# A nanobody against the competence protein TfoX

TfoX is a protein of Pseudomonadota bacteria, associated with their ability to take up DNA. The site is a largely helical surface that mixes hydrophobic and charged side chains. All structures and binding outcomes here are computed rather than measured.

The target, possibly a single domain: MDNEAIEEMFEAVSPISIRKMFGGKGIYRDGVIFALELRDEILLKADAETAPLFSAAGARQWTYEGKKGKPVLMPYWSVPDAALDDPDEMAKWARLACEAGFRTAKT

The starting nanobody: QVQLQESGGGLVEAGGSLRLSCLGSGLTGGFMVIGWFRQAPGKEREFVASIIMSNNKTNYADSVKGRFTISRDNAKNTVYLQMSSLKPEDTAVYYCAGLTETSTTVWGQGTQVTVSS

Modelled complex:
Amino acid sequence: MDNEAIEEMFEAVSPISIRKMFGGKGIYRDGVIFALELRDEILLKADAETAPLFSAAGARQWTYEGKKGKPVLMPYWSVPDAALDDPDEMAKWARLACEAGFRTAKT
Amino acid sequence: QVQLQESGGGLVEAGGSLRLSCLGSGLTGGFMVIGWFRQAPGKEREFVASIIMSNNKTNYADSVKGRFTISRDNAKNTVYLQMSSLKPEDTAVYYCAGLTETSTTVWGQGTQVTVSS
Repeated sequence: MDNEAIEEMFEAVSPISIRKMFGGKGIYRDGVIFALELRDEILLKADAETAPLFSAAGARQWTYEGKKGKPVLMPYWSVPDAALDDPDEMAKWARLACEAGFRTAKT
Repeated sequence: QVQLQESGGGLVEAGGSLRLSCLGSGLTGGFMVIGWFRQAPGKEREFVASIIMSNNKTNYADSVKGRFTISRDNAKNTVYLQMSSLKPEDTAVYYCAGLTETSTTVWGQGTQVTVSS
């Protein structure tokens, strides 16, 4: 996904900055990462407070196989389907991800 | 202040039915999603069912599919969990939780459901 498309998707939380990362892109607001782009998929940051509600919304947690075949659970979740078709919903989920990013950065 | 309050818990025999209610108050906007979670003694809290408020799409844990139904009554600001064919393993404290449009997560205090064999 090119940077212009990412900026359009996250207009409600602009300004954002995009940094190339190993395997994809990091998406930042005010120096705090709140989303990733991996292989044309956007993943939103969640923390302990919000992750249950991402799961409840049908989102999938980014997981990869770690050492010894054990799964590593990343604090990044797919965009709920309701938000992909509705820019007003996307704005709400994006702001929630920014809030989770800011809470996480303070620890 | 925004609150969610559960009610309708109690003791029921295996095979029985029970309806839980989740009442919202103090919210001037809406919820993006409301869900039910449960926690049995000595176990971690687990997802049960959810409803997306924008399109009414529902989701269920595999362990409750076909037995539990989530629904809503917008006029009463209430979400329901209709539980049927209850089993002893459904015994838990049931929590209602919601994500608001202002990015606030709200949890109820929980209601006990006990299913006797």

Numbering is sequential along each chain and follows no antibody scheme. The starting design, our first lead, approaches with all three CDR loops and part of its framework. Every replacement is in the binder.

## CDR3 beside the target's Glu49 and Leu96

Binder Thr105 rests against the target's Glu49 and Leu53, so what does p.Thr105Val do? Predicted binding is essentially unchanged, and threonine stays. Valine, similar in shape, keeps both contacts and adds target Thr50.

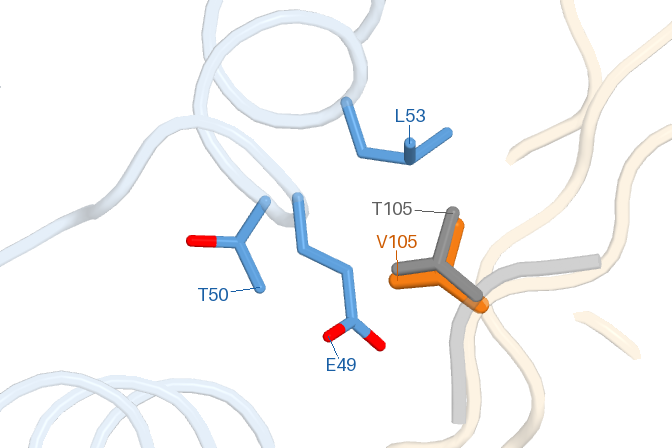
The p.Thr105Val site with target Glu49, Thr50 and Leu53, showing the old side chain in gray, the new in orange and target residues in blue. The close-ups each come from a single predicted structure, whose polar contacts are dashed; the text follows the consensus of the predictions, so the two can differ.

What about p.Ser103Ala, where the serine lies against target Leu96? This mutant is predicted to bind better and becomes the current lead. Alanine touches the target's Leu96 and Glu99, and its backbone hydrogen-bonds to target Arg103. Nearby, binder Thr105 gains a backbone-to-backbone bond with target Glu49. Shedding the hydroxyl probably lets the loop settle against the leucine.

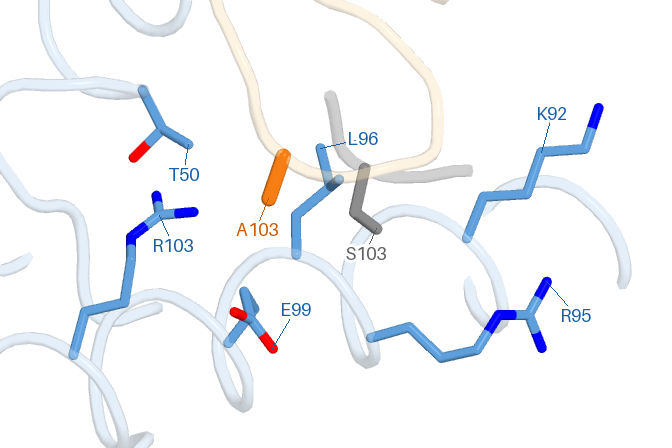
The p.Ser103Ala site with target Leu96, Glu99 and Arg103.

Binder Thr104 only grazes target Glu49; how does p.Thr104Arg fare? It is favored by the calculation and carried forward. The arginine sits near the target's Arg103, a like charge, so the contacts do not explain the gain.

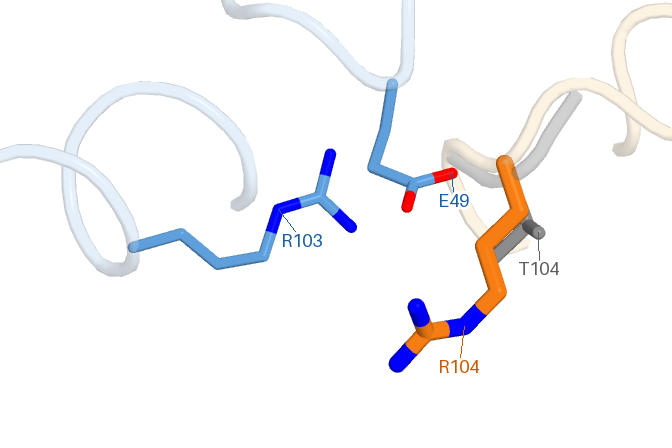
The p.Thr104Arg site with target Glu49 and Arg103.

Binder Thr105 now touches target Leu53 and bonds to the backbone of target Glu49 through both its hydroxyl and its own backbone. What does p.Thr105Val do in this setting? The prediction is about level, and the current lead stands. Valine retains a backbone hydrogen bond to Glu49 and contacts both residues, while binder Arg104 gains a salt bridge to Glu49. The hydroxyl appears dispensable.

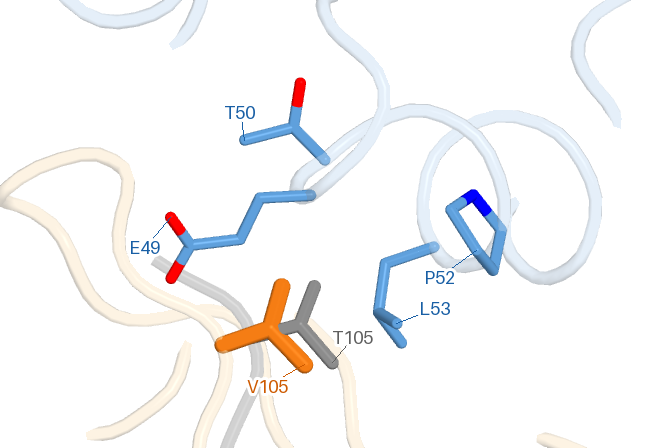
The p.Thr105Val site with target Glu49, Thr50, Pro52 and Leu53.

## CDR2 and CDR3 along the target's Glu49 to Ala56

Binder Ser50 touches target Ala56 and hydrogen-bonds to its backbone. What follows from p.Ser50Asp? The mutant is expected to be a weaker binder and is set aside. The nanobody docks differently, with aspartate against target Phe22 and salt-bridged to target Arg39. A carboxylate is probably hard to bury beside Ala56.

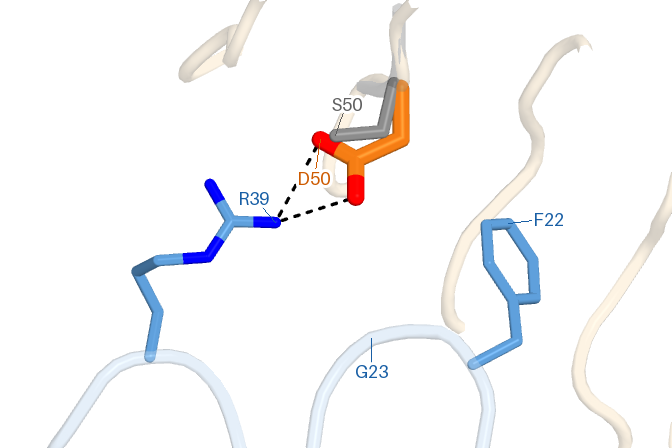
The p.Ser50Asp site with target Phe22, Gly23 and Arg39, the old binder laid onto the new pose.

How does p.Thr105Ile affect the position that contacts target Glu49 and Leu53? It is strongly disfavored by the calculation, and threonine remains. No reliable binding arrangement emerges. Isoleucine exceeds valine by just one carbon, which suggests tight space.

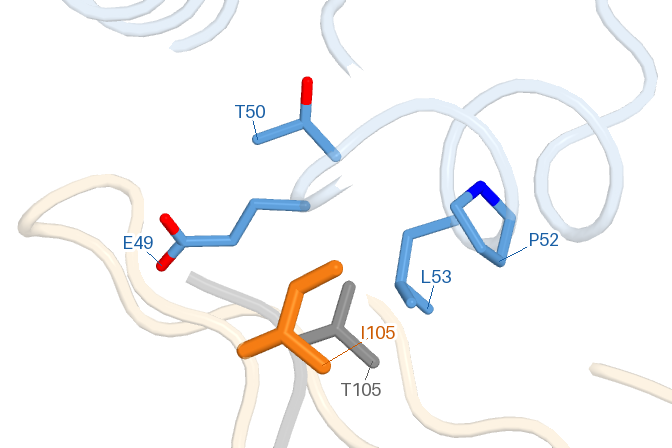
The p.Thr105Ile site with target Glu49, Thr50, Pro52 and Leu53.

Binder Met53 has no consistent contact with the target, so what comes of p.Met53Ala? The computed effect is neutral, and methionine stays. Alanine finds no steady partner either, as suits a position outside the interface.

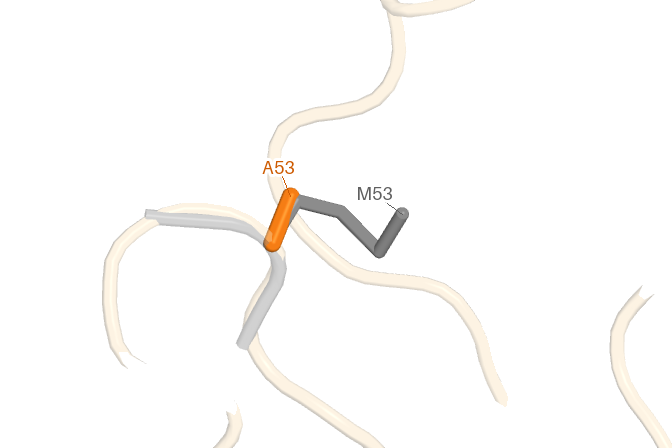
The p.Met53Ala site, with no target residue close enough to draw.

## CDR3 and CDR1 over the target's Leu53 and Leu96

Binder Ala103 contacts the target's Leu96 and Glu99 and bonds through its backbone to target Arg103. What happens with p.Ala103Pro? It underperforms badly in silico and is dropped. Of those partners only Leu96 remains, and binder Met32 and Val33 lose contact with target Leu96 and Trp93, respectively. Proline's ring restricts the backbone and may bend the loop out of position.

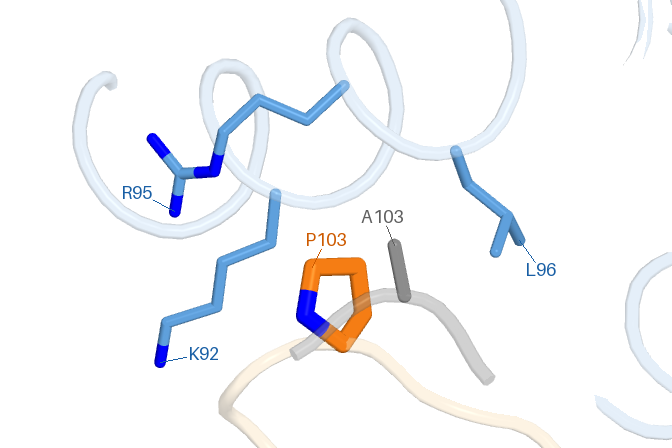
The p.Ala103Pro site with target Lys92, Arg95 and Leu96, the old binder laid onto the new pose.

In CDR1, Val33 nestles against the target's Leu53, Ala56 and Trp93; how does p.Val33Leu compare? It is predicted to bind worse, so valine stays. Leucine trades Trp93 for target Ala57, and binder Asn59 loses its hydrogen bond to the backbone of Ala56. The longer side chain seems to nudge CDR2 aside.

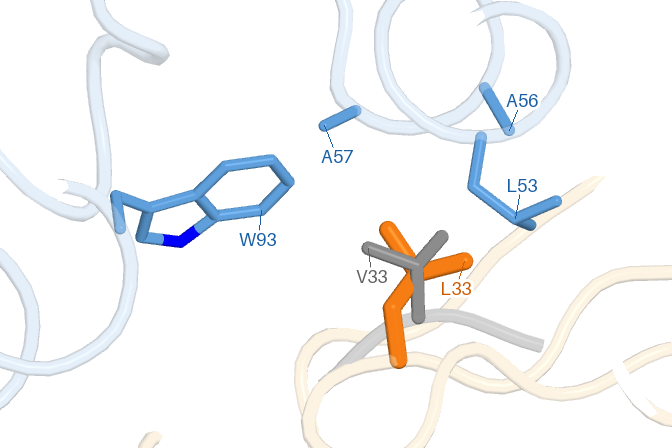
The p.Val33Leu site with target Leu53, Ala56, Ala57 and Trp93.

What does p.Ala103Trp do where alanine meets target Leu96, Glu99 and Arg103? The replacement is computed to be highly unfavorable and is not kept. The complex cannot be placed with confidence, probably because the indole ring has nowhere to fit.

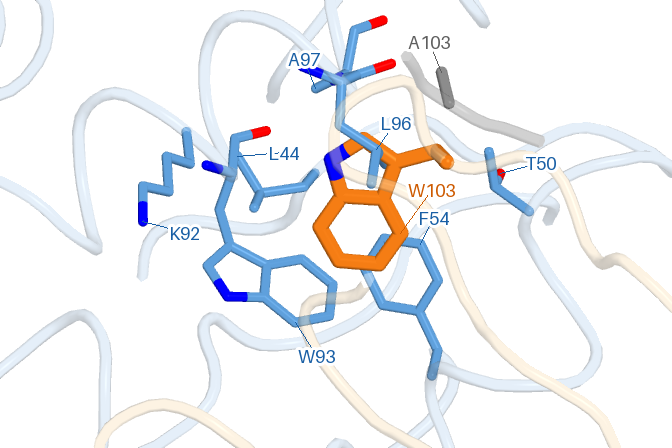
The p.Ala103Trp mutant laid onto the earlier pose, with target residues including Thr50, Trp93 and Leu96.

And p.Ala103Thr, amid the same three target residues? This mutant is expected to be a much weaker binder, leaving the current lead in place. Threonine still touches Leu96 and Glu99, but the bond to target Arg103 disappears. So do binder Thr105's backbone-to-backbone bond with target Glu49 and binder Leu99's contact with target Thr50. A branched side chain may prop the loop away from the surface.

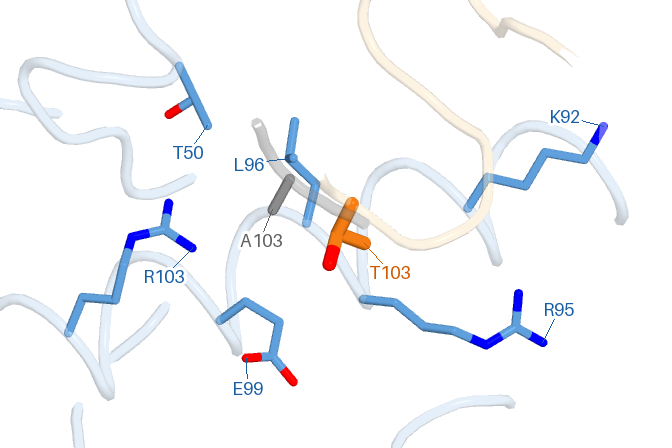
The p.Ala103Thr site with target Leu96, Glu99 and Arg103.

Binder Gly35 just brushes target Leu53. What is the effect of p.Gly35Ser? The mutant is predicted to bind far worse, and glycine is retained. No dependable pose is found. Glycine's role may be to leave room for the target's helix, though that cannot be confirmed without a pose.

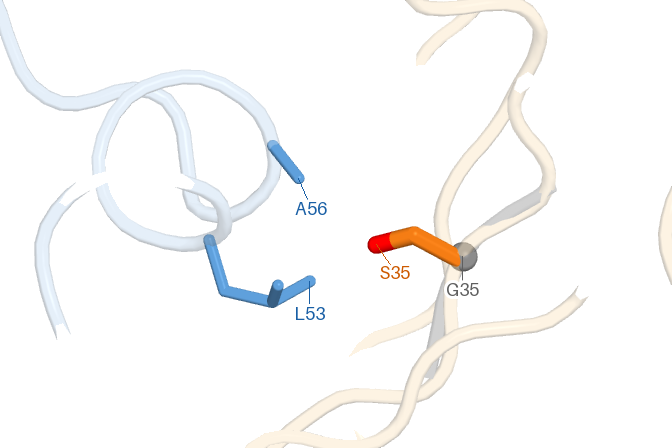
The p.Gly35Ser mutant laid onto the earlier pose, with target Leu53 and Ala56.

How does p.Ala103Asn fare in alanine's place by target Leu96, Glu99 and Arg103? The calculation disfavors it heavily, and alanine stays. Asparagine touches Leu96 and hydrogen-bonds to Glu99, yet the same three contacts vanish as with threonine. The new bond apparently cannot pay for the extra bulk.

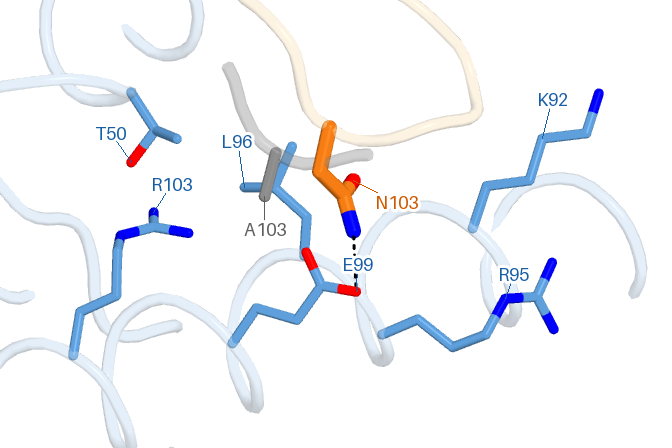
The p.Ala103Asn site with target Leu96, Glu99 and Arg103.

## CDR2 at the target's Ala56, and the neighboring CDR3

Binder Ser50 still touches target Ala56 and bonds to its backbone, so what does p.Ser50Gly bring? It outperforms the current lead in silico and takes its place. Glycine hardly reaches Ala56, and binder Thr105 loses its backbone-to-backbone bond with target Glu49. However, binder Phe37, Phe47 and Ile52 gain contacts with target Pro52, Ser55 and Ala82, respectively. Removing the side chain probably lets the surfaces close up, outweighing the lost bonds.

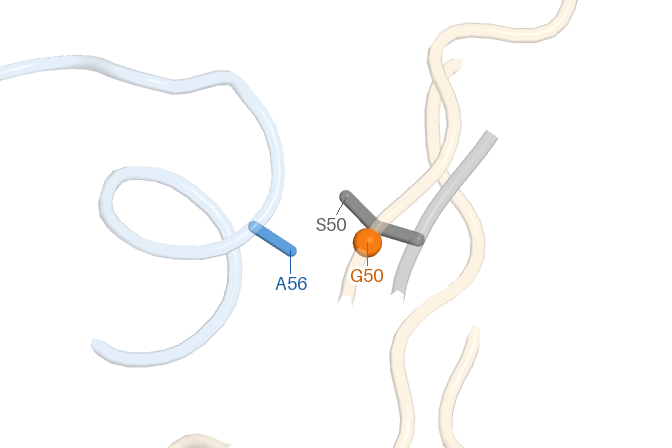
The p.Ser50Gly site with target Ala56.

What does p.Ala103Gly do to alanine's contacts with target Leu96, Glu99 and Arg103? It is computed to be unfavorable and is not adopted. Glycine only skims these residues, and binder Arg104 loses the salt bridge to target Glu49 that it makes in the current lead. The methyl group likely both fills a small space and steadies the loop.

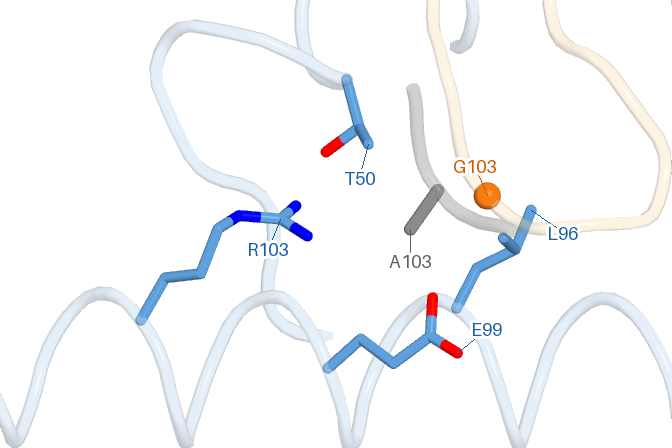
The p.Ala103Gly site with target Thr50, Leu96, Glu99 and Arg103.

Binder Thr105 hydrogen-bonds with target Glu49 and rests against it and target Leu53. What about p.Thr105Lys? The mutant is expected to be a far weaker binder, so threonine stays. Lysine keeps touching both and bonds to the backbone of target Ala48, but forms no salt bridge with Glu49. Binder Ser54, Leu99 and Ala103 lose contact with target Glu89, Thr50 and Glu99, respectively. As with isoleucine, excess length is a plausible cause.

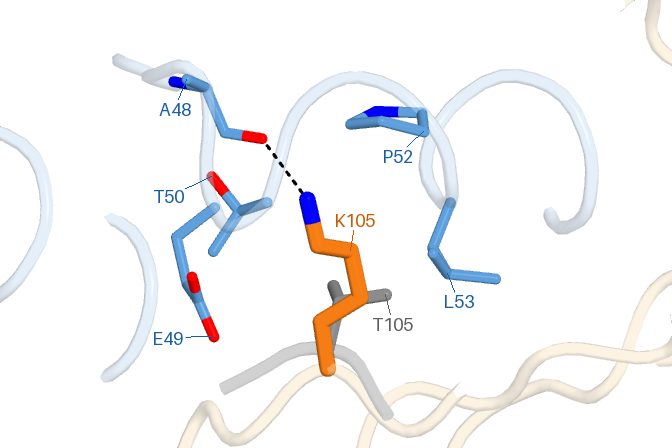
The p.Thr105Lys site with target Ala48, Glu49 and Leu53.

## The whole interface

The best design carries p.Ser50Gly+p.Ser103Ala+p.Thr104Arg. It is predicted to bind far better than the starting nanobody, with a confidently modelled interface.

Its sequence: QVQLQESGGGLVEAGGSLRLSCLGSGLTGGFMVIGWFRQAPGKEREFVAGIIMSNNKTNYADSVKGRFTISRDNAKNTVYLQMSSLKPEDTAVYYCAGLTETARTVWGQGTQVTVSS

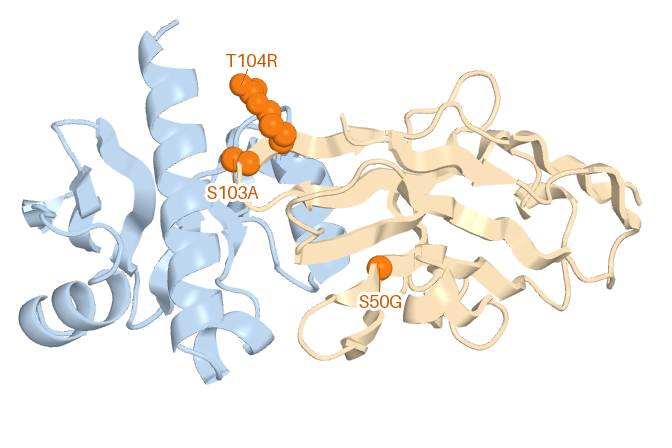
The final complex, with the target pale blue, the binder pale orange and side chains that differ from the start as orange spheres.

What does this target want? The predictions favor close hydrophobic cover of its Pro52, Leu53, Ala56, Trp93 and Leu96, supplied by binder Met32, Val33, Phe37, Phe47, Leu99 and Trp107. Around this core, binder Lys57, Glu101 and Arg104 pair with target Asp81, Lys92 and Glu49, respectively. Of these binder positions, only 33 and 104 are tested: valine is preferred to leucine at 33, and arginine to threonine at 104.

Elsewhere on the binder, the predictions favor small residues: glycine at 35 and 50, alanine at 103, and threonine or valine at 105, while 53 seems indifferent. They disfavor serine at 35, aspartate at 50, longer side chains at 105, and anything tried at 103 that is larger or smaller than alanine. On this surface, a close fit appears to count for more than an extra hydrogen bond.